The starting design, a 94-residue minibinder, sat with the face of its β-sheet against a largely aromatic surface of its target, a transcription termination/antitermination NusG family protein from Mycoplasmopsis felis. All structures and effects on binding described here were computed, not measured, and may be mistaken.

Target sequence: MNNFKWYMISTVRGKEKQVLESLNNRIVAENLTHDFDLNAIQDTGAFKMFLKYFLTAKENEKRLNGLDYTTSYINLYPGYIFVKMHMSDPAWFLIRNTQYVTGLVGSSGKGRNLLLLVL

Starting design: MEELIRRVARVGQEYLRSLGLRVEPEISVASDAAEGRDDLDHLKVLLVYDVNGRDALFFVPGAELRRFERQGDEAIEAFFRRQVRINYPELLRQ

Here is the predicted structure of the unmutated complex.
């Protein structure tokens, strides 16, 4: 219950956001929220994506002129999202059977081949 | 392979501490070594540090590990400096 660890989820490239949304919805729908550290990342819950935000030159021009502008982003690691959770069998099954998920760290068979190295 | 990962984790810890940050001594490392394969091309490493009470994650794909092996600690520190600037800029404002 309190033994949360970080895991890597591989996805179809470009579907990372959709996977994250599906996982969040299904975790609630299947009553598995207790397996996830919903406060692992402040303001974003149990899931992490590595995004770099930027302004295009045009949007920066809008900003400098006091106009409304839109930020853009790129995914620094396409095809990967990260989650802090307890890897129970039901949670594992939920993740592996979510559309566009292609793998989970240590997921062949039972999906628990996490290597921890203590310094 | 494991020795390289430990070296990378240690350099990262030292870099974070050089910023004046409180980095907890226990560091969790997750890796994905493909079954029956022990080469860098298939290794994906997630380094997790407790920095000032919050998790700081650094994803290191095999291509970076190969580069670090060739280029040494300066390449490792540069990687962490870049990742902090991009993903954890708040840590630079201490």
């Amino acid at each position: 219950m309190n033994n949360f660890k970080w895991y890597m989820i591989s996805t179809v490239r470009g579907k990372e956001k959709q996977v994250l949304e599906s996982l969040n919805n299904r975790i609630v729908a299947e009553n598995l929220t207790h397996d996830f550290d919903l406060n692992a990342i402040q303001d974003t819950g149990a899931f992490k994506m590595f995004l770099k935000y930027f302004l295009t030159a045009k949007e920066n021009e809008k900003r400098l002129n006091g106009l409304d502008y839109t930020t853009s982003y790129i995914n620094l690691y396409p095809g990967y999202i990260f989650v802090k959770m307890h890897m129970s069998d039901p949670a594992w099954f939920l993740i592996r059977n979510t559309q566009y998920v292609t793998g989970l760290v240590g997921s062949s068979g039972k999906g628990r081949n996490l290597l921890l190295l203590v310094l | 392979m494991e020795e390289l990962i430990r070296r990378v984790a240690r350099v990262g810890q030292e870099y974070l501490r050089s910023l004046g940050l409180r980095v907890e001594p226990e560091i969790s490392v997750a890796s994905d070594a493909a079954e029956g394969r022990d080469d860098l091309d298939h290794l994906k490493v997630l380094l997790v540090y407790d920095v000032n009470g919050r998790d700081a994650l650094f994803f290191v794909p095999g291509a970076e590990l190969r580069r670090f092996e060739r280029q040494g600690d300066e390449a490792i520190e540069a990687f962490f400096r870049r990742q902090v600037r991009i993903n954890y800029p708040e840590l630079l404002r201490q």

On the binder's second and third strands, Lys44, Leu46, Val48, Leu57 and Phe59 covered target Trp6, Met8, Tyr77, Tyr80 and Phe82, while Asp55 made polar contacts with target Trp6 and Lys84. Ile5 and Arg6 of the first helix lay against the target's C-terminal end. In the third helix, Ile86 rested on target Lys52 and Asn87 on target Phe50. Each mutant was compared with the reference, the best design up to that point, initially the starting design.

The first mutant, E35V, changed a loop glutamate that grazed target Asn113. Predicted binding was about the same. Val35 made no lasting contact, suggesting that this loop position contributed little.

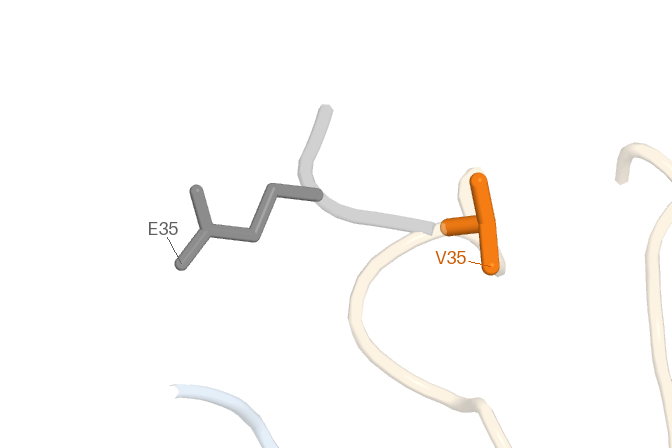
E35V, with the old binder overlaid on the new pose, the old side chain gray and the new one orange; target residues, blue in close-ups, were too distant to draw. Throughout, dashed lines are the polar contacts of just the one model drawn; the text counts only contacts that most of the models share.

E35D and L57E were tested together, changing that glutamate and a third-strand leucine that rested on target Trp6. Predicted binding was far weaker, and the binder could not be placed reliably. A charge against the aromatic surface was the likelier cause, although the changes were not separated.

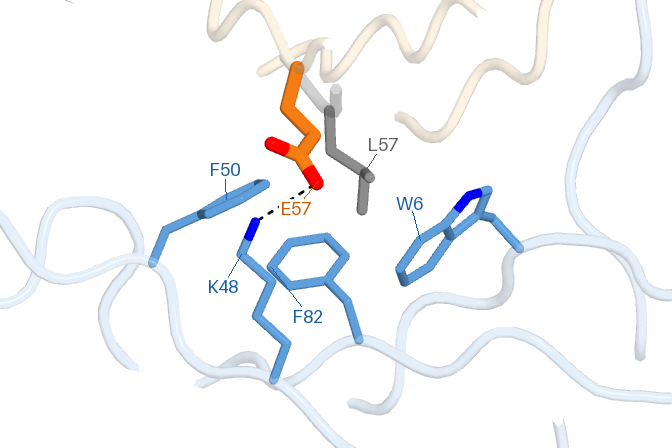
L57E with target Trp6, Lys48, Phe50 and Phe82.

S31D replaced a first-strand serine in slight contact with target Met8, Val105 and Leu115. The change was computed to be neutral. Asp31 had no stable partner; elsewhere, binder Val29 gained a backbone hydrogen bond to target Leu115, and binder Arg6 lost its packing on target Leu117.

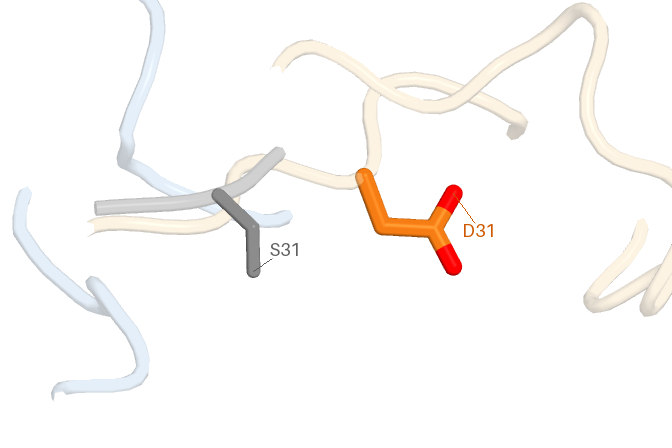
S31D, with the old binder overlaid on the new pose and no target residue near enough to draw.

R54K exchanged a third-strand arginine that brushed target Gln42 for another basic residue. Predicted binding was essentially unchanged. Lys54 did not engage the target, and a new hydrogen bond from binder Asp32 to target Tyr80 brought no evident benefit.

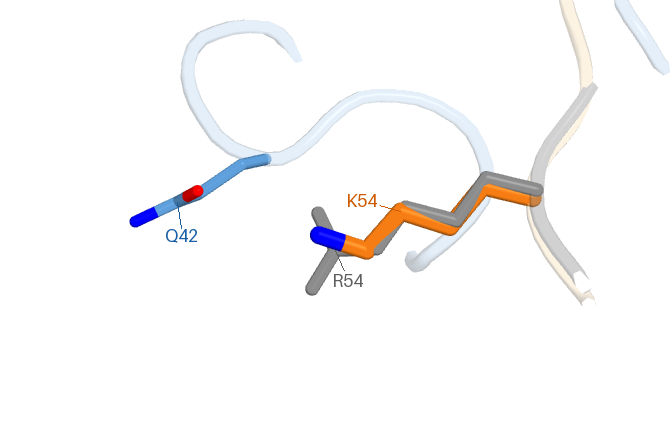
R54K with target Gln42.

The next mutant combined E35T in the loop with L46I in the second strand, where leucine lay against target Trp6, Met8 and Phe82. The pair was computed to be unfavorable. Thr35 had no regular contact, Ile46 kept only Phe82, and binder Phe59 lost target Tyr80. Isoleucine branches closer to the backbone and probably covered this patch less well, though its effect was not isolated.

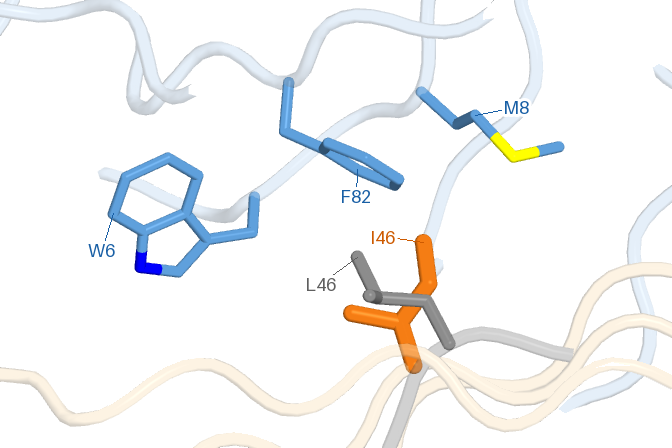
L46I with target Trp6, Met8 and Phe82.

L46E changed the same leucine and came with P61H, at a third-strand proline just touching target Tyr77. Predicted binding was much weaker, with no dependable pose. The cost of stripping water from a carboxylate among nonpolar side chains could explain this, although His61 may have contributed.

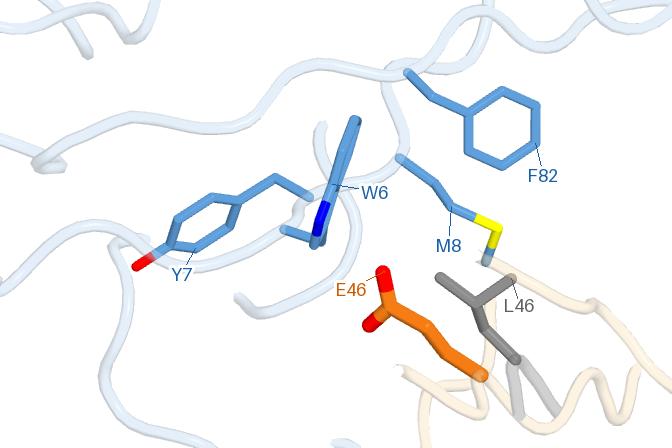
L46E with target Trp6, Tyr7, Met8 and Phe82.

L46F enlarged that leucine, while D55L removed the aspartate that hydrogen-bonded to target Trp6 and formed a salt bridge with target Lys84. Together they were computed to be strongly unfavorable. The pose shifted, with Phe46 on target Trp6, Tyr7, Met8 and Phe82, and Leu55 on target Trp6, Ile41, Lys48 and Phe50. Binder Leu57 left Trp6 and took over from Phe59 the backbone hydrogen bond to target Tyr77. Added bulk, loss of a polar anchor, or both may have displaced the sheet.

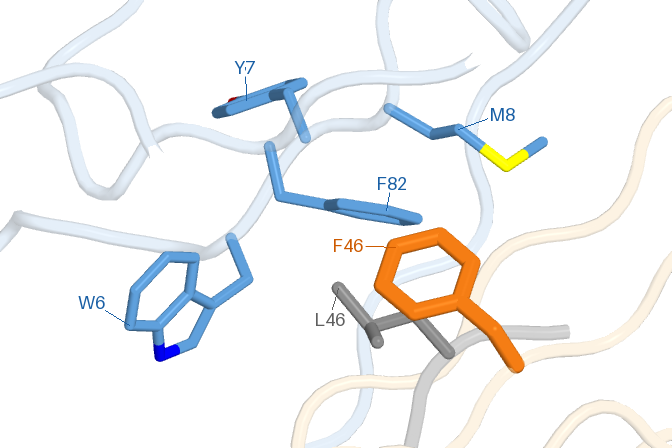
L46F with target Trp6, Tyr7, Met8 and Phe82.

L46K and L57M changed both of the leucines lying on target Trp6. This mutant had far weaker predicted binding, and its position on the target was uncertain. Burying a lysine was presumably costly, but a penalty from the more flexible methionine could not be excluded.

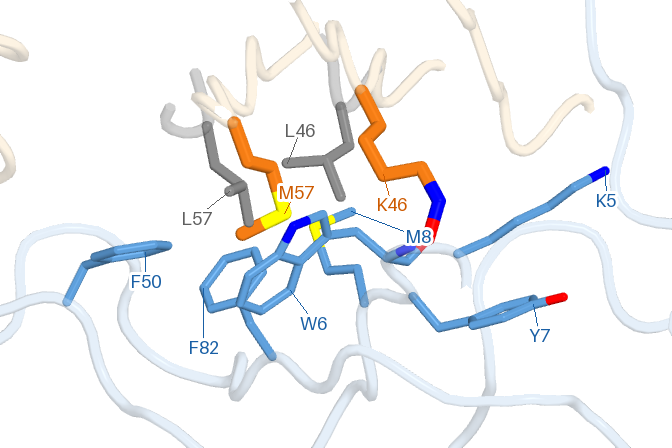
L57M and L46K with target Lys5, Trp6, Tyr7, Met8, Phe50 and Phe82.

L57F, alone, put an aromatic ring in place of the third-strand leucine on target Trp6. It was computed to be highly unfavorable, and no reliable complex emerged. Hydrophobicity was apparently not enough here, perhaps because a rigid ring could not fit the space occupied by leucine.

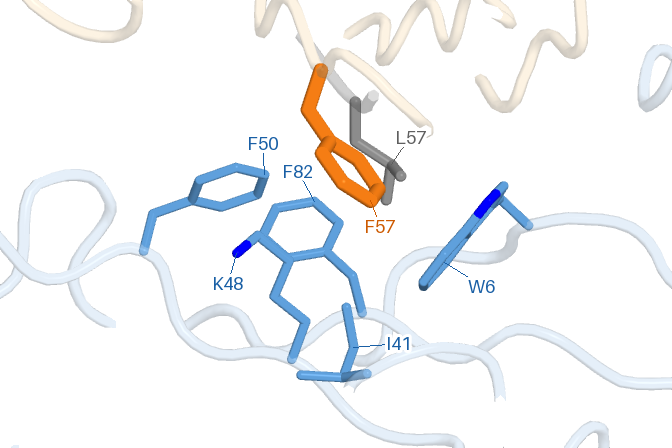
L57F with target Trp6, Ile41, Lys48, Phe50 and Phe82.

F59W enlarged the third-strand phenylalanine that contacted target Met8, Tyr77, Tyr80 and Phe82 and hydrogen-bonded through its backbone to Tyr77. Predicted binding was weaker. Trp59 retained packing on Met8, Tyr77 and Phe82 but lost Tyr80 and the hydrogen bond, suggesting that the larger ring disturbed how the strand sat.

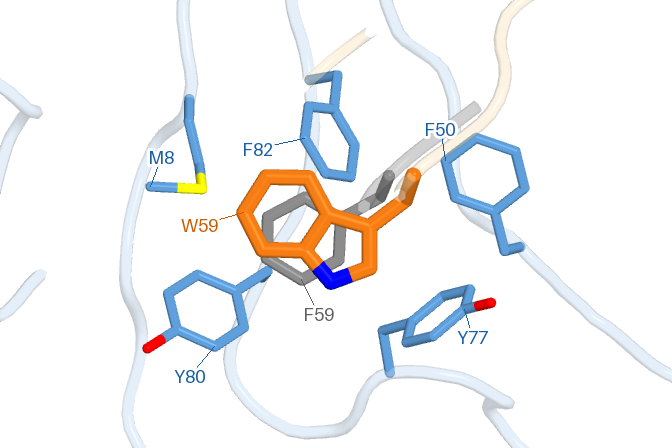
F59W with target Met8, Phe50, Tyr77, Tyr80 and Phe82.

F59L made that phenylalanine smaller and was paired with S31E, at the serine near target Met8, Val105 and Leu115. The combination was computed to be unfavorable. Glu31 only skimmed target Met8, Val105 and Gly111. Leu59 kept the hydrogen bond and lay against target Phe50, Tyr77 and Phe82, but no longer reached Met8 or Tyr80. Its shorter reach was a plausible cause, though Glu31 might have shared responsibility.

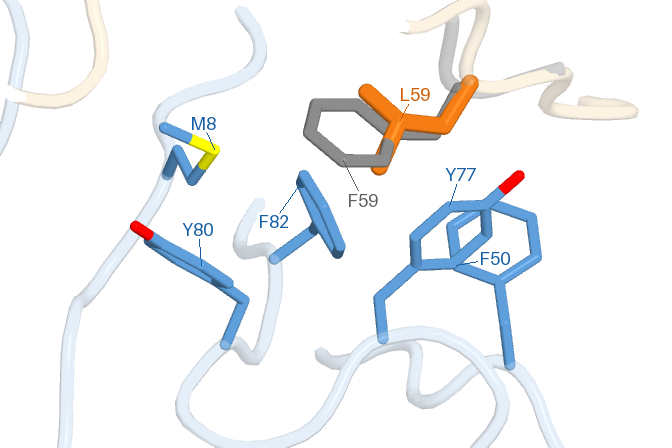
F59L with target Met8, Phe50, Tyr77, Tyr80 and Phe82.

E2R reversed the charge of a first-helix residue that lightly touched target Leu117. This made no appreciable difference to predicted binding. Arg2 grazed target Leu115 instead, consistent with a peripheral position where charge mattered little.

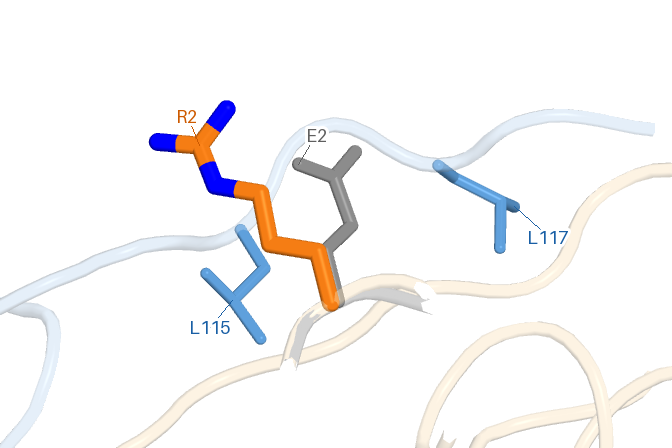
E2R with target Leu115 and Leu117.

R6P placed proline in the first helix, where arginine had rested on target Leu117 and Leu119. Predicted binding stayed level with the reference, still the starting design. Pro6 made no persistent contact, so the arginine's packing appeared dispensable.

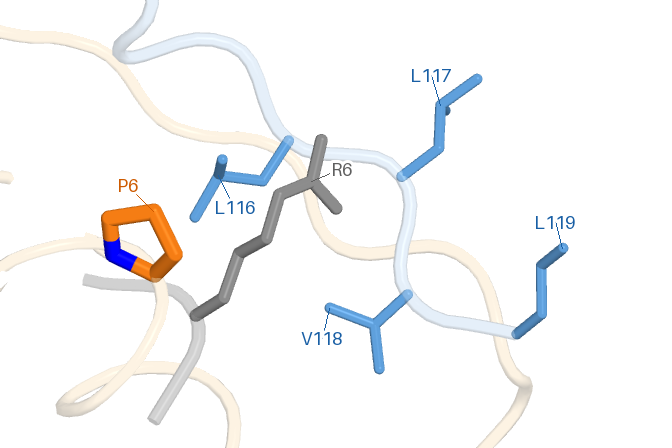
R6P with target Leu116, Leu117, Val118 and Leu119.

A30V enlarged a first-strand alanine that scarcely reached target Met8 and Leu115. The change was computed to be favorable, and this mutant became the reference. Val30 packed against target Met8, Val105 and Leu114, and binder Pro25, Ile27 and Val29 formed backbone hydrogen bonds with target Leu119, Leu117 and Leu115, respectively. Valine suits β-strands and probably both filled a nonpolar gap and steadied the pairing of binder and target strands. These gains apparently outweighed the lost packing of binder Lys44 on target Met8 and binder Leu46 on target Trp6.

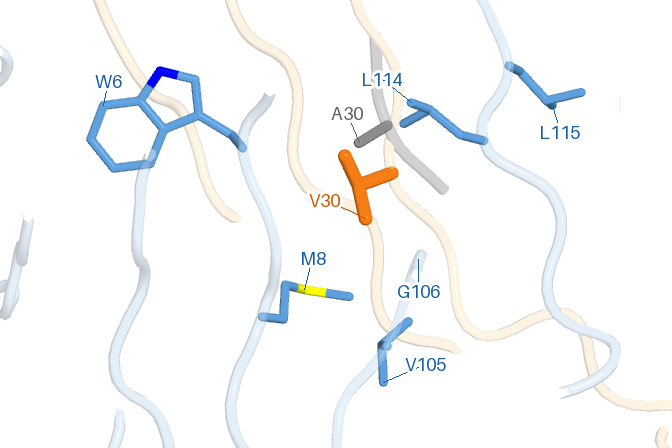
A30V with target Trp6, Met8, Val105, Gly106, Leu114 and Leu115.

R82E and N87Q were then added in the third helix, where Arg82 had no consistent target contact and Asn87 lay on target Phe50. Predicted binding was stronger, and both changes joined A30V in the reference. Gln87 kept Phe50 and hydrogen-bonded to target Lys48 and the backbone of target Leu51, while Glu82 stayed out of contact. Binder Phe59 gained packing on Phe50 and binder Ile86 on target Lys52, although the Pro25 backbone bond was lost. Glutamine's extra reach offered the simplest explanation, but Glu82 might also have helped by reducing positive charge near the target's lysines.

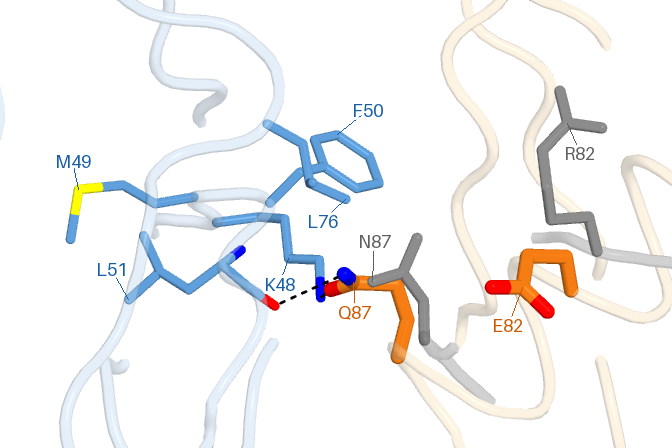
N87Q and R82E with target Lys48, Met49, Phe50, Leu51 and Leu76.

R6F and F58D changed an arginine now only loosely touching target Leu117, Val118 and Leu119, and a third-strand phenylalanine that brushed target Phe50. Predicted binding was far weaker than for the new reference. Phe6 settled on Leu117 and Leu119 and Asp58 still brushed Phe50, so the contacts did not explain the loss. Because side chains alternate along a strand, position 58 probably faced the binder's own core, where a charge could be destabilizing.

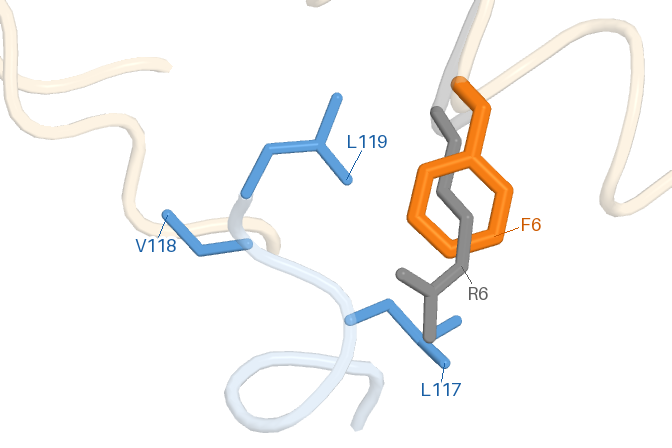
R6F with target Leu117, Val118 and Leu119.

L46F was next combined with R85F. In the reference, Leu46 contacted target Trp6, Phe50 and Phe82, and Arg85 of the third helix lay near the similarly charged target Lys52. The mutant was computed to be unfavorable. Phe46 kept Trp6 and Phe82 but lost Phe50, and Phe85 found no stable partner. A poorer fit at position 46 may have outweighed any relief of repulsion, though neither change was tested alone.

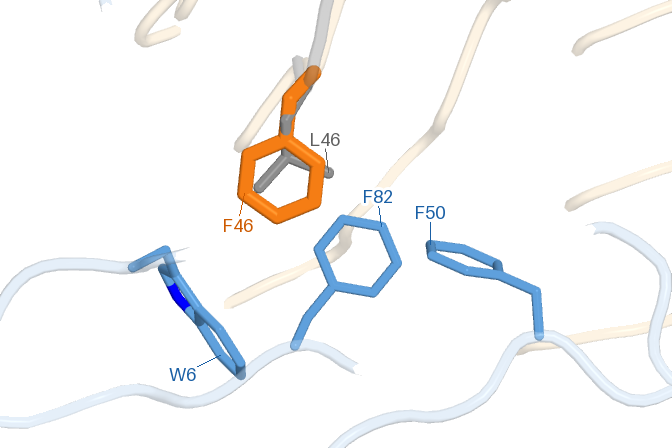
L46F with target Trp6, Phe50 and Phe82.

Q83L replaced a third-helix glutamine in marginal contact with target Leu76 and Tyr77. The result was much weaker predicted binding. Leu83 only grazed Tyr77, while binder Gln87 gained packing on Leu76 and a hydrogen bond to Tyr77. Binder Phe59 lost its own hydrogen bond to Tyr77 and its contact with target Phe50, and binder Leu57 lost target Lys48. The damage therefore seemed indirect, arising from rearrangement of neighboring contacts.

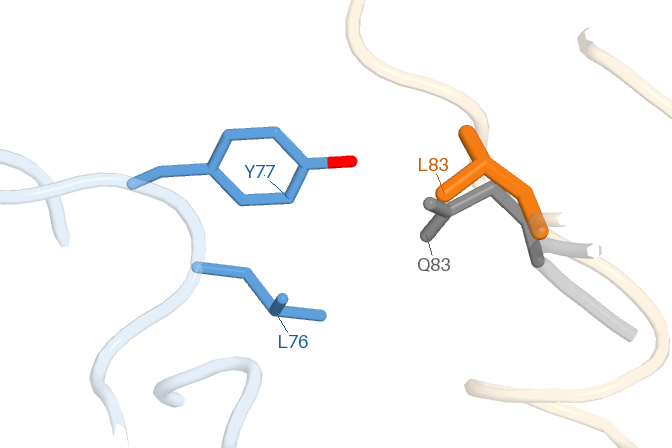
Q83L with target Leu76 and Tyr77.

I27L changed a first-strand isoleucine that paired through its backbone with target Leu117 and lay against target Leu119. It was computed to be roughly neutral, and the reference was retained. Leu27 only lightly touched target Leu116 and Leu117, suggesting that this end of the strand pairing could loosen at little cost.

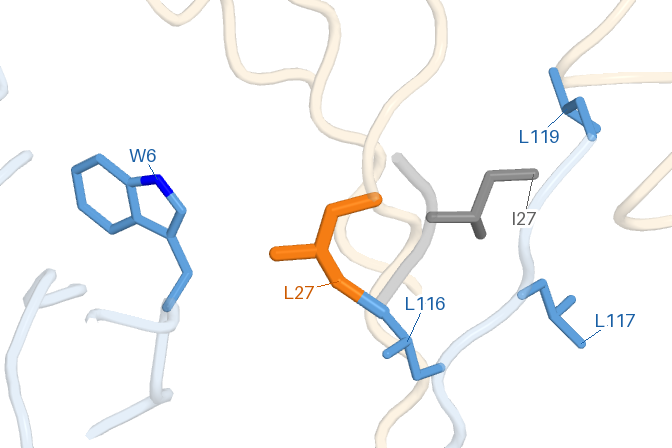
I27L with target Trp6, Leu116, Leu117 and Leu119.

The best design overall carried A30V, R82E and N87Q. Its interface was modelled with confidence, and its predicted binding was far stronger than that of the starting design.

Final design: MEELIRRVARVGQEYLRSLGLRVEPEISVVSDAAEGRDDLDHLKVLLVYDVNGRDALFFVPGAELRRFERQGDEAIEAFFREQVRIQYPELLRQ

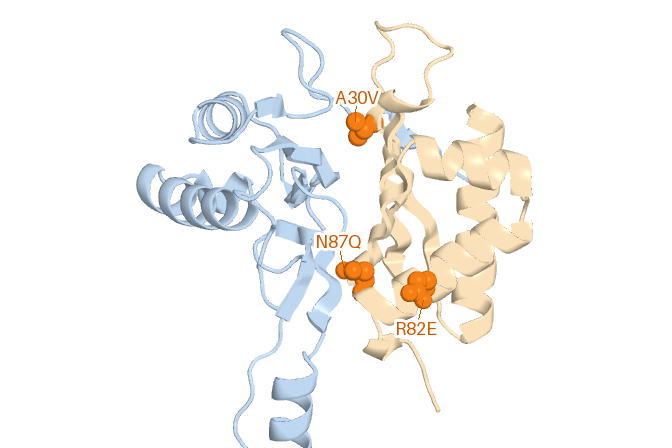
The final complex, with the target pale blue, the binder pale orange and side chains that differ from the start as orange spheres.

Taken together, the predictions favored a binder sheet with closely fitted nonpolar side chains, Leu46, Leu57 and Phe59, over target Trp6, Met8, Phe50, Tyr77 and Phe82, bordered by binder Asp55 paired with target Lys84. On one side they favored a small branched hydrophobic residue, Val30, against target Met8, Val105 and Leu114, with backbone pairing to the target's C-terminal strand. On the other they favored keeping polar Gln83 and introducing Gln87, which reached target Lys48 and Leu51 but was tested only with Glu82. Binder positions 2, 6, 27, 31, 35 and 54 tolerated the single changes tried. The predictions disfavored larger rings at positions 57 and 59 and leucine at 83. On the less certain evidence of paired changes, they also argued against charges at 46, 57 or 58, a smaller side chain at 59, and replacing Leu46 or Asp55.